Fitting a nanobody to a helical site on a YdcH family protein

A surface that mixes leucines with charged and polar side chains sets a binder two tasks: to cover the nonpolar patches, and to offer partners to the polar groups it shields from water. The target here, a YdcH family protein from Thaumasiovibrio, presents such a surface along helices and a connecting loop. Nothing here is measured, as all structures and outcomes come from computational prediction.

Target sequence: MLGEKHDLVTDFPHFSERIAEMRQQNADFKEMSQQYDDLDKQIRVLELNDSPISDMAFNRLKKHRAHLKDRLYHMLTH

Starting nanobody: QVQLVESGGGLVQPGRSLRLSCAASGYTGRILEMAWYRQAPGKQRELVASIMLGGYTEYADSVKGRFTISRDNGKNTVYLQMNSLKPEDTAVYYCNVLAEMYWGQGTQVTVSS

In silico complex, binder last:
Amino acid sequence: MLGEKHDLVTDFPHFSERIAEMRQQNADFKEMSQQYDDLDKQIRVLELNDSPISDMAFNRLKKHRAHLKDRLYHMLTH
Amino acid sequence: QVQLVESGGGLVQPGRSLRLSCAASGYTGRILEMAWYRQAPGKQRELVASIMLGGYTEYADSVKGRFTISRDNGKNTVYLQMNSLKPEDTAVYYCNVLAEMYWGQGTQVTVSS
């Protein structure tokens, strides 16, 4: 079973219209949001594959996803 | 099949620099995370540095300010610039992609006078 999706719209449902606007008008936001969605998909793919990765490596990927999310949130709320 | 080819190791004097390279081939998707680990004799393998596709990096405390990880996404190649090398940096350095899924065979770095 695929893990829960954590893309920007799912994580920030009250900002869905703002996210769509920012992706059209801000190239840096568009690029960063795409990298966030790609990272989320890859984390879910790694969970699905039963491949051995250490808890520390998996937590490192989740930490990077969280840092990117925080930067995107700052851009949404400034 | 994913293949990782490391290069750039060697014997150098303390205070000198080396640049490691690792080219990844055989993976058909985007390589989200690339990393360098090292293993010194009698010690466990440890993360040295990692870099994400978007350029976000992490470093072990022992190498911060001296080592720089970078990547060329067009070539699926990761680099480690190692400046101000110390004897305690002596180790086999391993290239890693996809969060410990694929490993290179390692390249020896020896820092000795």

Residues are numbered sequentially along each chain, without an antibody numbering scheme. All three binding loops, CDR1 to CDR3, touch the target, and the nanobody's Arg30, Glu33 and Glu58 form salt bridges with target Asp38, Arg60 and Lys63, respectively. Each candidate is made from the best design so far and compared with it.

After mutation of glutamate 100 to proline in CDR3, the predicted affinity is lower. Glu100 hydrogen bonds to target Ser54, including its backbone, and rests against target Ala57. Proline removes the carboxylate and constrains the loop. Either could matter, but the model cannot place this candidate reliably, so its contacts are unknown.

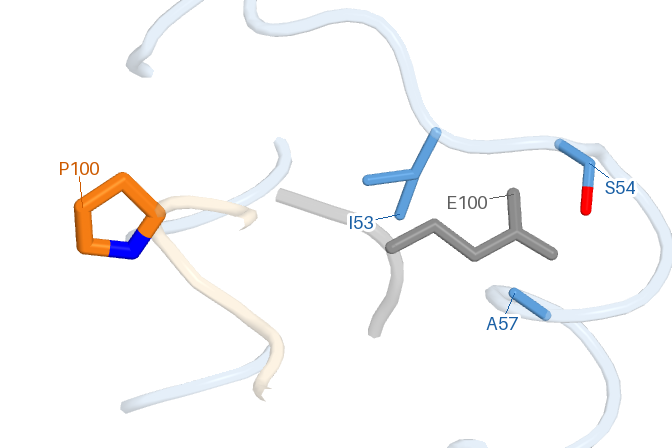
Glutamate 100 (old side chain, gray) to proline (new, orange), overlaid on the earlier pose, with target Ile53, Ser54 and Ala57 (blue). These views use one predicted model apiece and draw its polar contacts as dashes; some don't hold up in repeat predictions, and the text doesn't count them.

With serine 50 changed to arginine in CDR2, modelled binding trails that of the starting design. Ser50 lies against target Arg60. The new pose is uncertain, but a long, positive side chain could crowd and repel that arginine.

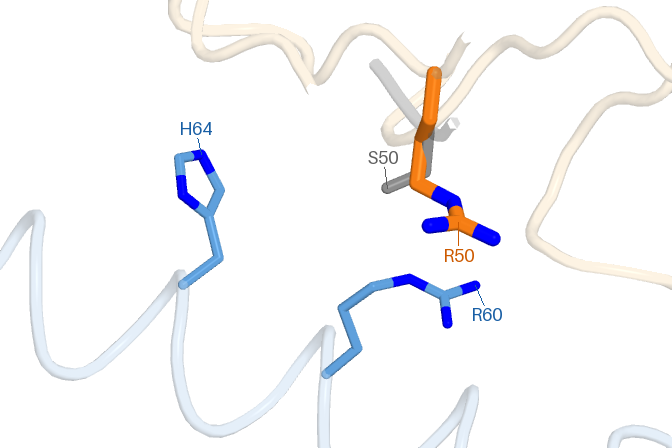
Serine 50 to arginine, with target Arg60 and His64.

For the binder carrying glycine 54 to valine in CDR2, predicted association is on par with the starting design. Gly54 only grazes target Gln35, whereas valine reaches target Leu68. Meanwhile, binder Leu32 trades target Gln42 for Gln35, and binder Met52 loses target Leu61. The gains and losses may cancel, and glycine stays.

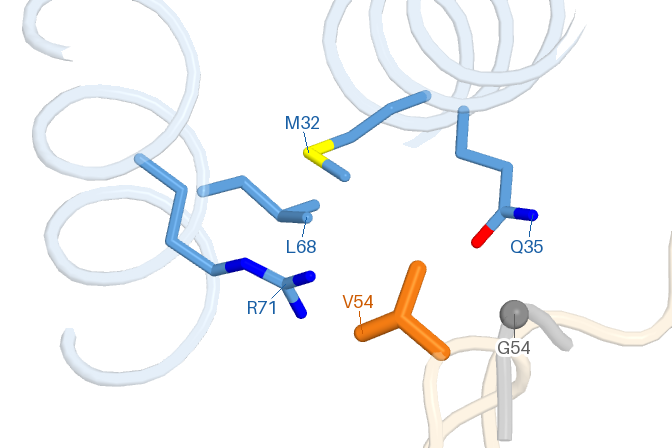
Glycine 54 to valine, with target Met32, Gln35, Leu68 and Arg71.

Taken on its own, leucine 32 to proline in CDR1 appears to disfavor binding in the model. Leu32 nestles against target Asp38, Leu39 and Gln42. No dependable pose emerges with proline, which probably covers less of this patch and may distort the loop.

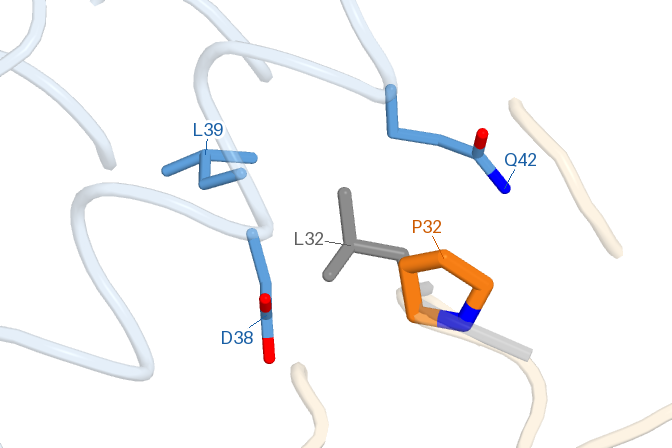
Leucine 32 to proline, overlaid on the earlier pose, with target Asp38, Leu39 and Gln42.

Tyrosine 56 to phenylalanine in CDR2 has essentially no predicted effect on binding. Tyr56 touches target His64, and without its hydroxyl the ring also meets target His67, Leu68 and Arg71. Wider contact does not necessarily make a better design, and tyrosine is retained.

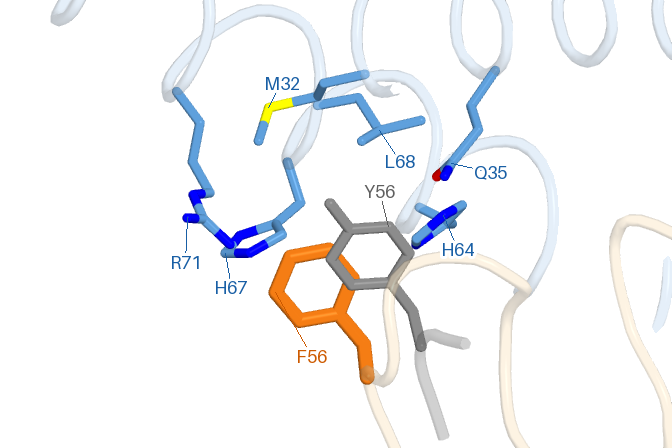
Tyrosine 56 to phenylalanine, with target residues including His64, His67, Leu68 and Arg71.

After mutation of glycine 54 to lysine, the computed affinity is lower. Glycine's faint contact with target Gln35 gives way to an uncertain pose. Since valine is tolerated here, the likely difficulty is lysine's charge or length.

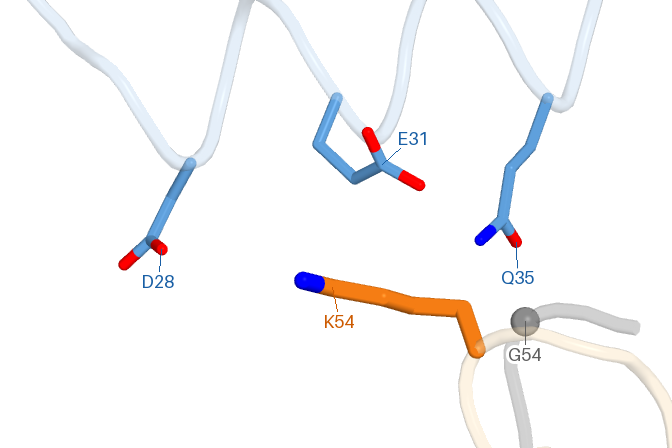
Glycine 54 to lysine, with target Asp28, Glu31 and Gln35.

With methionine 52 changed to phenylalanine in CDR2, predicted binding surpasses that of the starting design. Both side chains contact target Leu61 and His64, but the ring exchanges target Leu39 for Arg60, and binder Leu32 loses touch with target Gln42. A flat aromatic face plausibly suits these neighbors, since it can lie against arginine and histidine as well as leucine. Phe52 is carried forward.

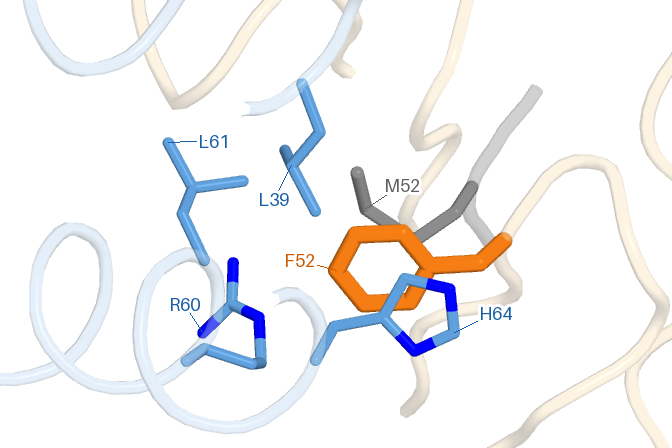
Methionine 52 to phenylalanine, with target Leu39, Arg60, Leu61 and His64.

For the binder carrying leucine 98 to methionine in CDR3, modelled association is favored over the best design so far. Leu98 hardly reaches target Gln42, while methionine settles against it, perhaps because its unbranched chain bends more freely. Met98 joins Phe52.

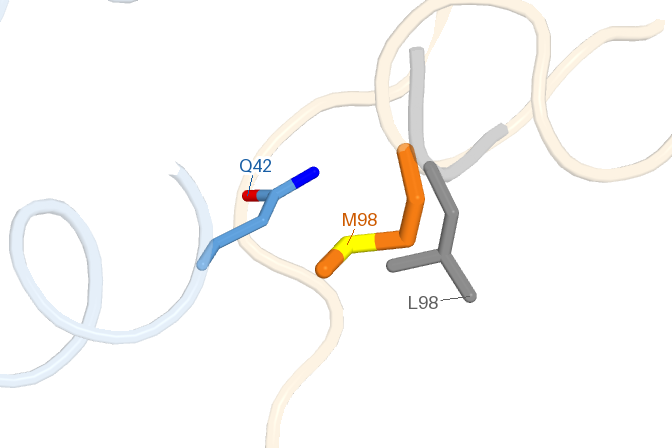
Leucine 98 to methionine, with target Gln42.

Taken on its own, alanine 99 to isoleucine in CDR3 is predicted to disfavor binding strongly. Ala99 sits against target Leu61, and isoleucine keeps that contact while adding target Ala57. The contacts alone do not explain the loss, though a bulky, branched side chain may strain a close fit. Alanine stays.

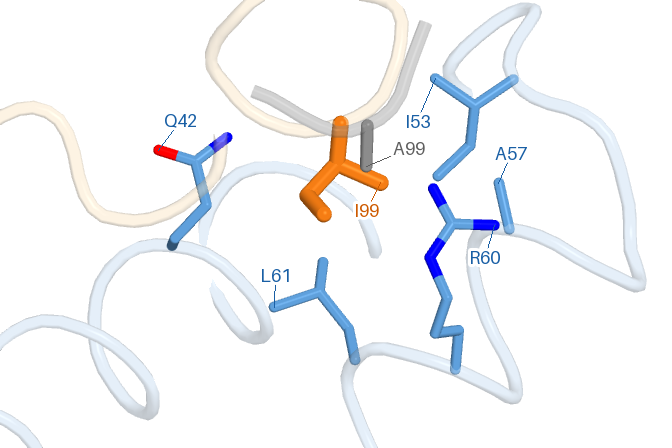
Alanine 99 to isoleucine, with target Gln42, Ile53, Ala57, Arg60 and Leu61.

The next candidate combines glutamate 33 to aspartate in CDR1 with methionine 98 to valine and methionine 101 to leucine in CDR3, and the predicted effect on binding is favorable. The shorter Asp33 preserves the salt bridge to target Arg60, adds a hydrogen bond to target Gln42 and touches target Leu61. Val98 maintains the contact with Gln42. Leu101 lies against target Leu46, where Met101 only brushes Gln42 and Leu46.

Elsewhere, target Arg60 loses its hydrogen bond with binder Tyr37 and its packing with binder Leu47 and Glu58. The new hydrogen bond and nonpolar contacts may outweigh these losses, but no single mutation can be credited. All three are carried forward.

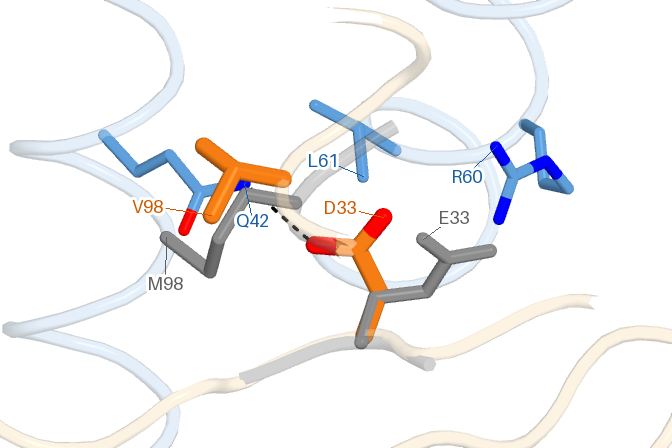
Glutamate 33 to aspartate and methionine 98 to valine, with target Gln42, Arg60 and Leu61.

After the CDR2 mutations phenylalanine 52 to lysine, glycine 54 to aspartate and glutamate 58 to serine, the expected affinity is far lower. In the best design so far, Phe52 covers target Arg60, Leu61 and His64, the Gly54 backbone hydrogen bonds to target Gln35, and Glu58 pairs with target Lys63. The candidate has no reliable pose. Putting a positive charge near Arg60 and removing a salt bridge are both plausible costs, but the three effects cannot be separated.

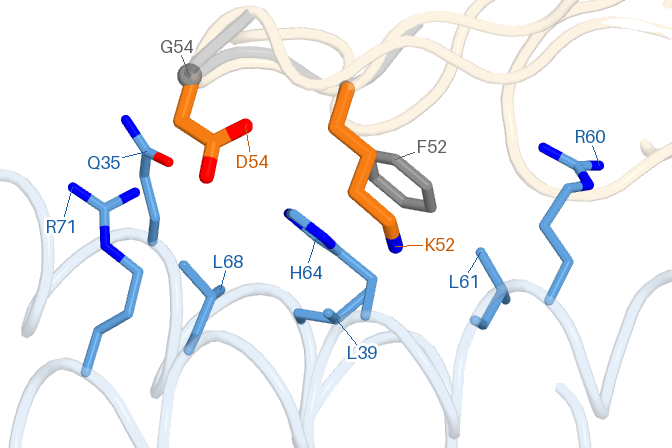
Phenylalanine 52 to lysine and glycine 54 to aspartate, overlaid on the earlier pose, with target residues including Gln35, Arg60, Leu61 and His64.

With threonine 28 changed to serine in CDR1, computed binding resembles that of the best design so far. Neither residue makes lasting contact with the target, so the missing methyl group probably matters little. Threonine is kept.

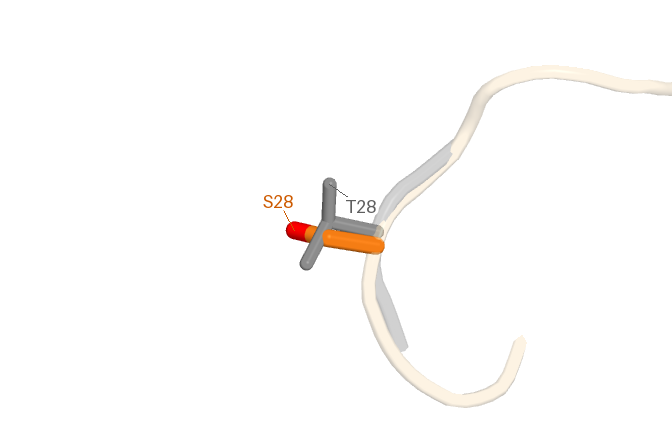
Threonine 28 to serine, with no target residue near enough to draw.

For the binder carrying leucine 32 to aspartate, glycine 54 to arginine and glutamate 100 to aspartate, predicted association is strongly disfavored relative to the best design so far. The model finds no convincing placement, and each mutation could contribute. Asp32 puts a negative charge where leucine meets target Asp38, Leu39 and Gln42. Arg54 adds bulk and charge where the backbone bonds to target Gln35. Asp100 shortens a side chain that reaches target Ile53, Ser54 and Ala57.

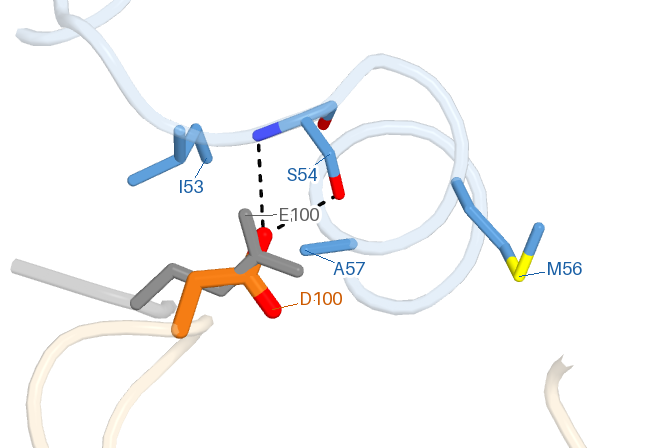
Glutamate 100 to aspartate, with target Ile53, Ser54, Met56 and Ala57.

Taken on its own, phenylalanine 52 to leucine appears to weaken modelled binding greatly. The ring that spans target Arg60, Leu61 and His64 is gone, and the pose becomes uncertain. Nonpolar character alone seems insufficient here, which suggests that shape or aromaticity matters.

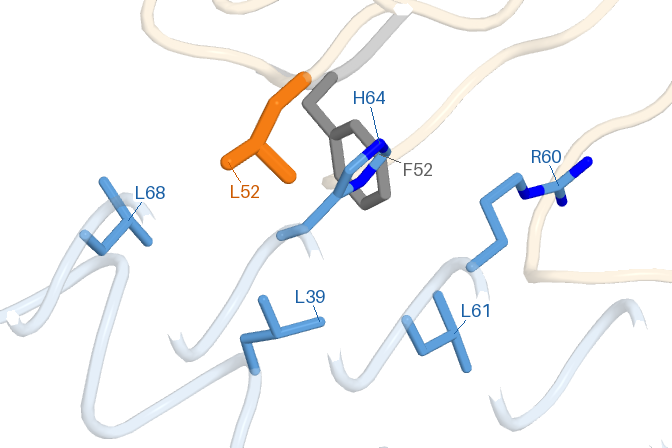
Phenylalanine 52 to leucine, with target Leu39, Arg60, Leu61, His64 and Leu68.

Phenylalanine 52 to glutamine is predicted to be unfavorable for binding. Glutamine touches and hydrogen bonds to target His64 but gives up target Arg60 and Leu61. Binder Tyr37 regains its hydrogen bond to Arg60, while binder Asp33 loses its bond to target Gln42. The new polar contacts may explain why the penalty is smaller than with leucine, but Phe52 stays.

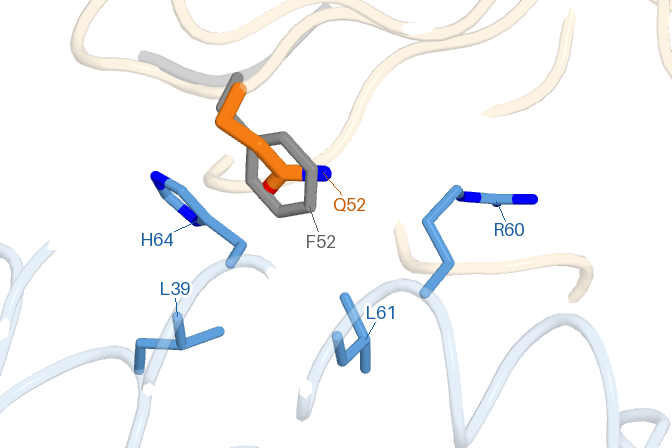
Phenylalanine 52 to glutamine, with target Leu39, Arg60, Leu61 and His64.

After mutation of leucine 53 to proline in CDR2, the predicted affinity is lower. Both residues touch target Gln35, but the neighboring Gly54 loses its backbone hydrogen bond to that glutamine. Binder Phe52 also parts from target Arg60, and binder Leu32 from target Gln42. Proline probably reshapes the loop, disturbing other contacts while keeping its own.

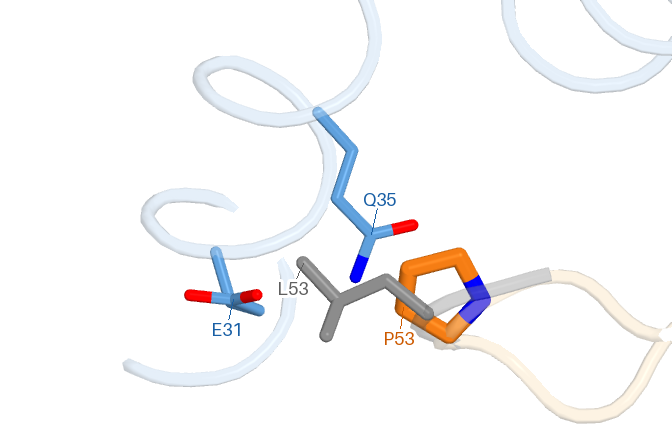
Leucine 53 to proline, with target Glu31 and Gln35.

The best design overall carries glutamate 33 to aspartate, methionine 52 to phenylalanine, leucine 98 to valine and methionine 101 to leucine. It is predicted to bind far better than the starting nanobody, with moderate confidence in the modelled interface.

Final sequence: QVQLVESGGGLVQPGRSLRLSCAASGYTGRILDMAWYRQAPGKQRELVASIFLGGYTEYADSVKGRFTISRDNGKNTVYLQMNSLKPEDTAVYYCNVVAELYWGQGTQVTVSS

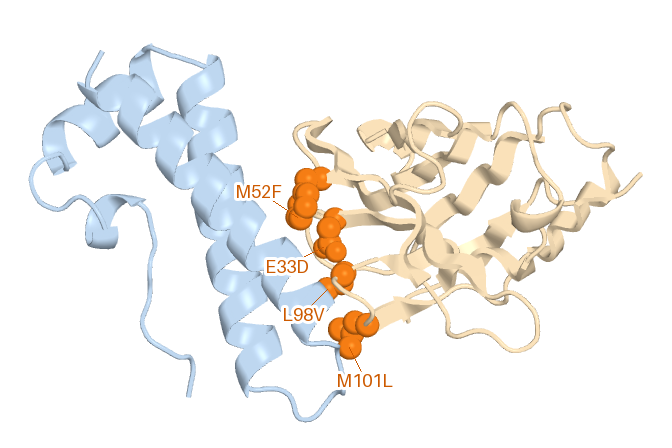
The final complex, with the target pale blue, the nanobody pale orange and the side chains that differ from the start as orange spheres.

For this target, the predictions favor an aromatic ring at binder position 52 against target Arg60, Leu61 and His64, with small residues at binder positions 50 and 99. They favor keeping Leu32 against target Asp38, Leu39 and Gln42, and Glu100 within hydrogen bonding reach of target Ser54. Asp33, Val98 and Leu101 are favored as a set, supplying a short acid between target Arg60 and Gln42 and nonpolar cover for target Gln42 and Leu46. Salt bridges from binder Arg30 to target Glu31 and Asp38, and from binder Glu58 to target Lys63, complete the modelled interface, though neither binder residue is tested alone.

In the binder, the predictions argue against proline at 32, 53 or 100, arginine at 50, lysine at 54, isoleucine at 99, and leucine or glutamine in place of the ring at 52. They favor side chains that match the local shape and chemistry over those that merely touch more of the target.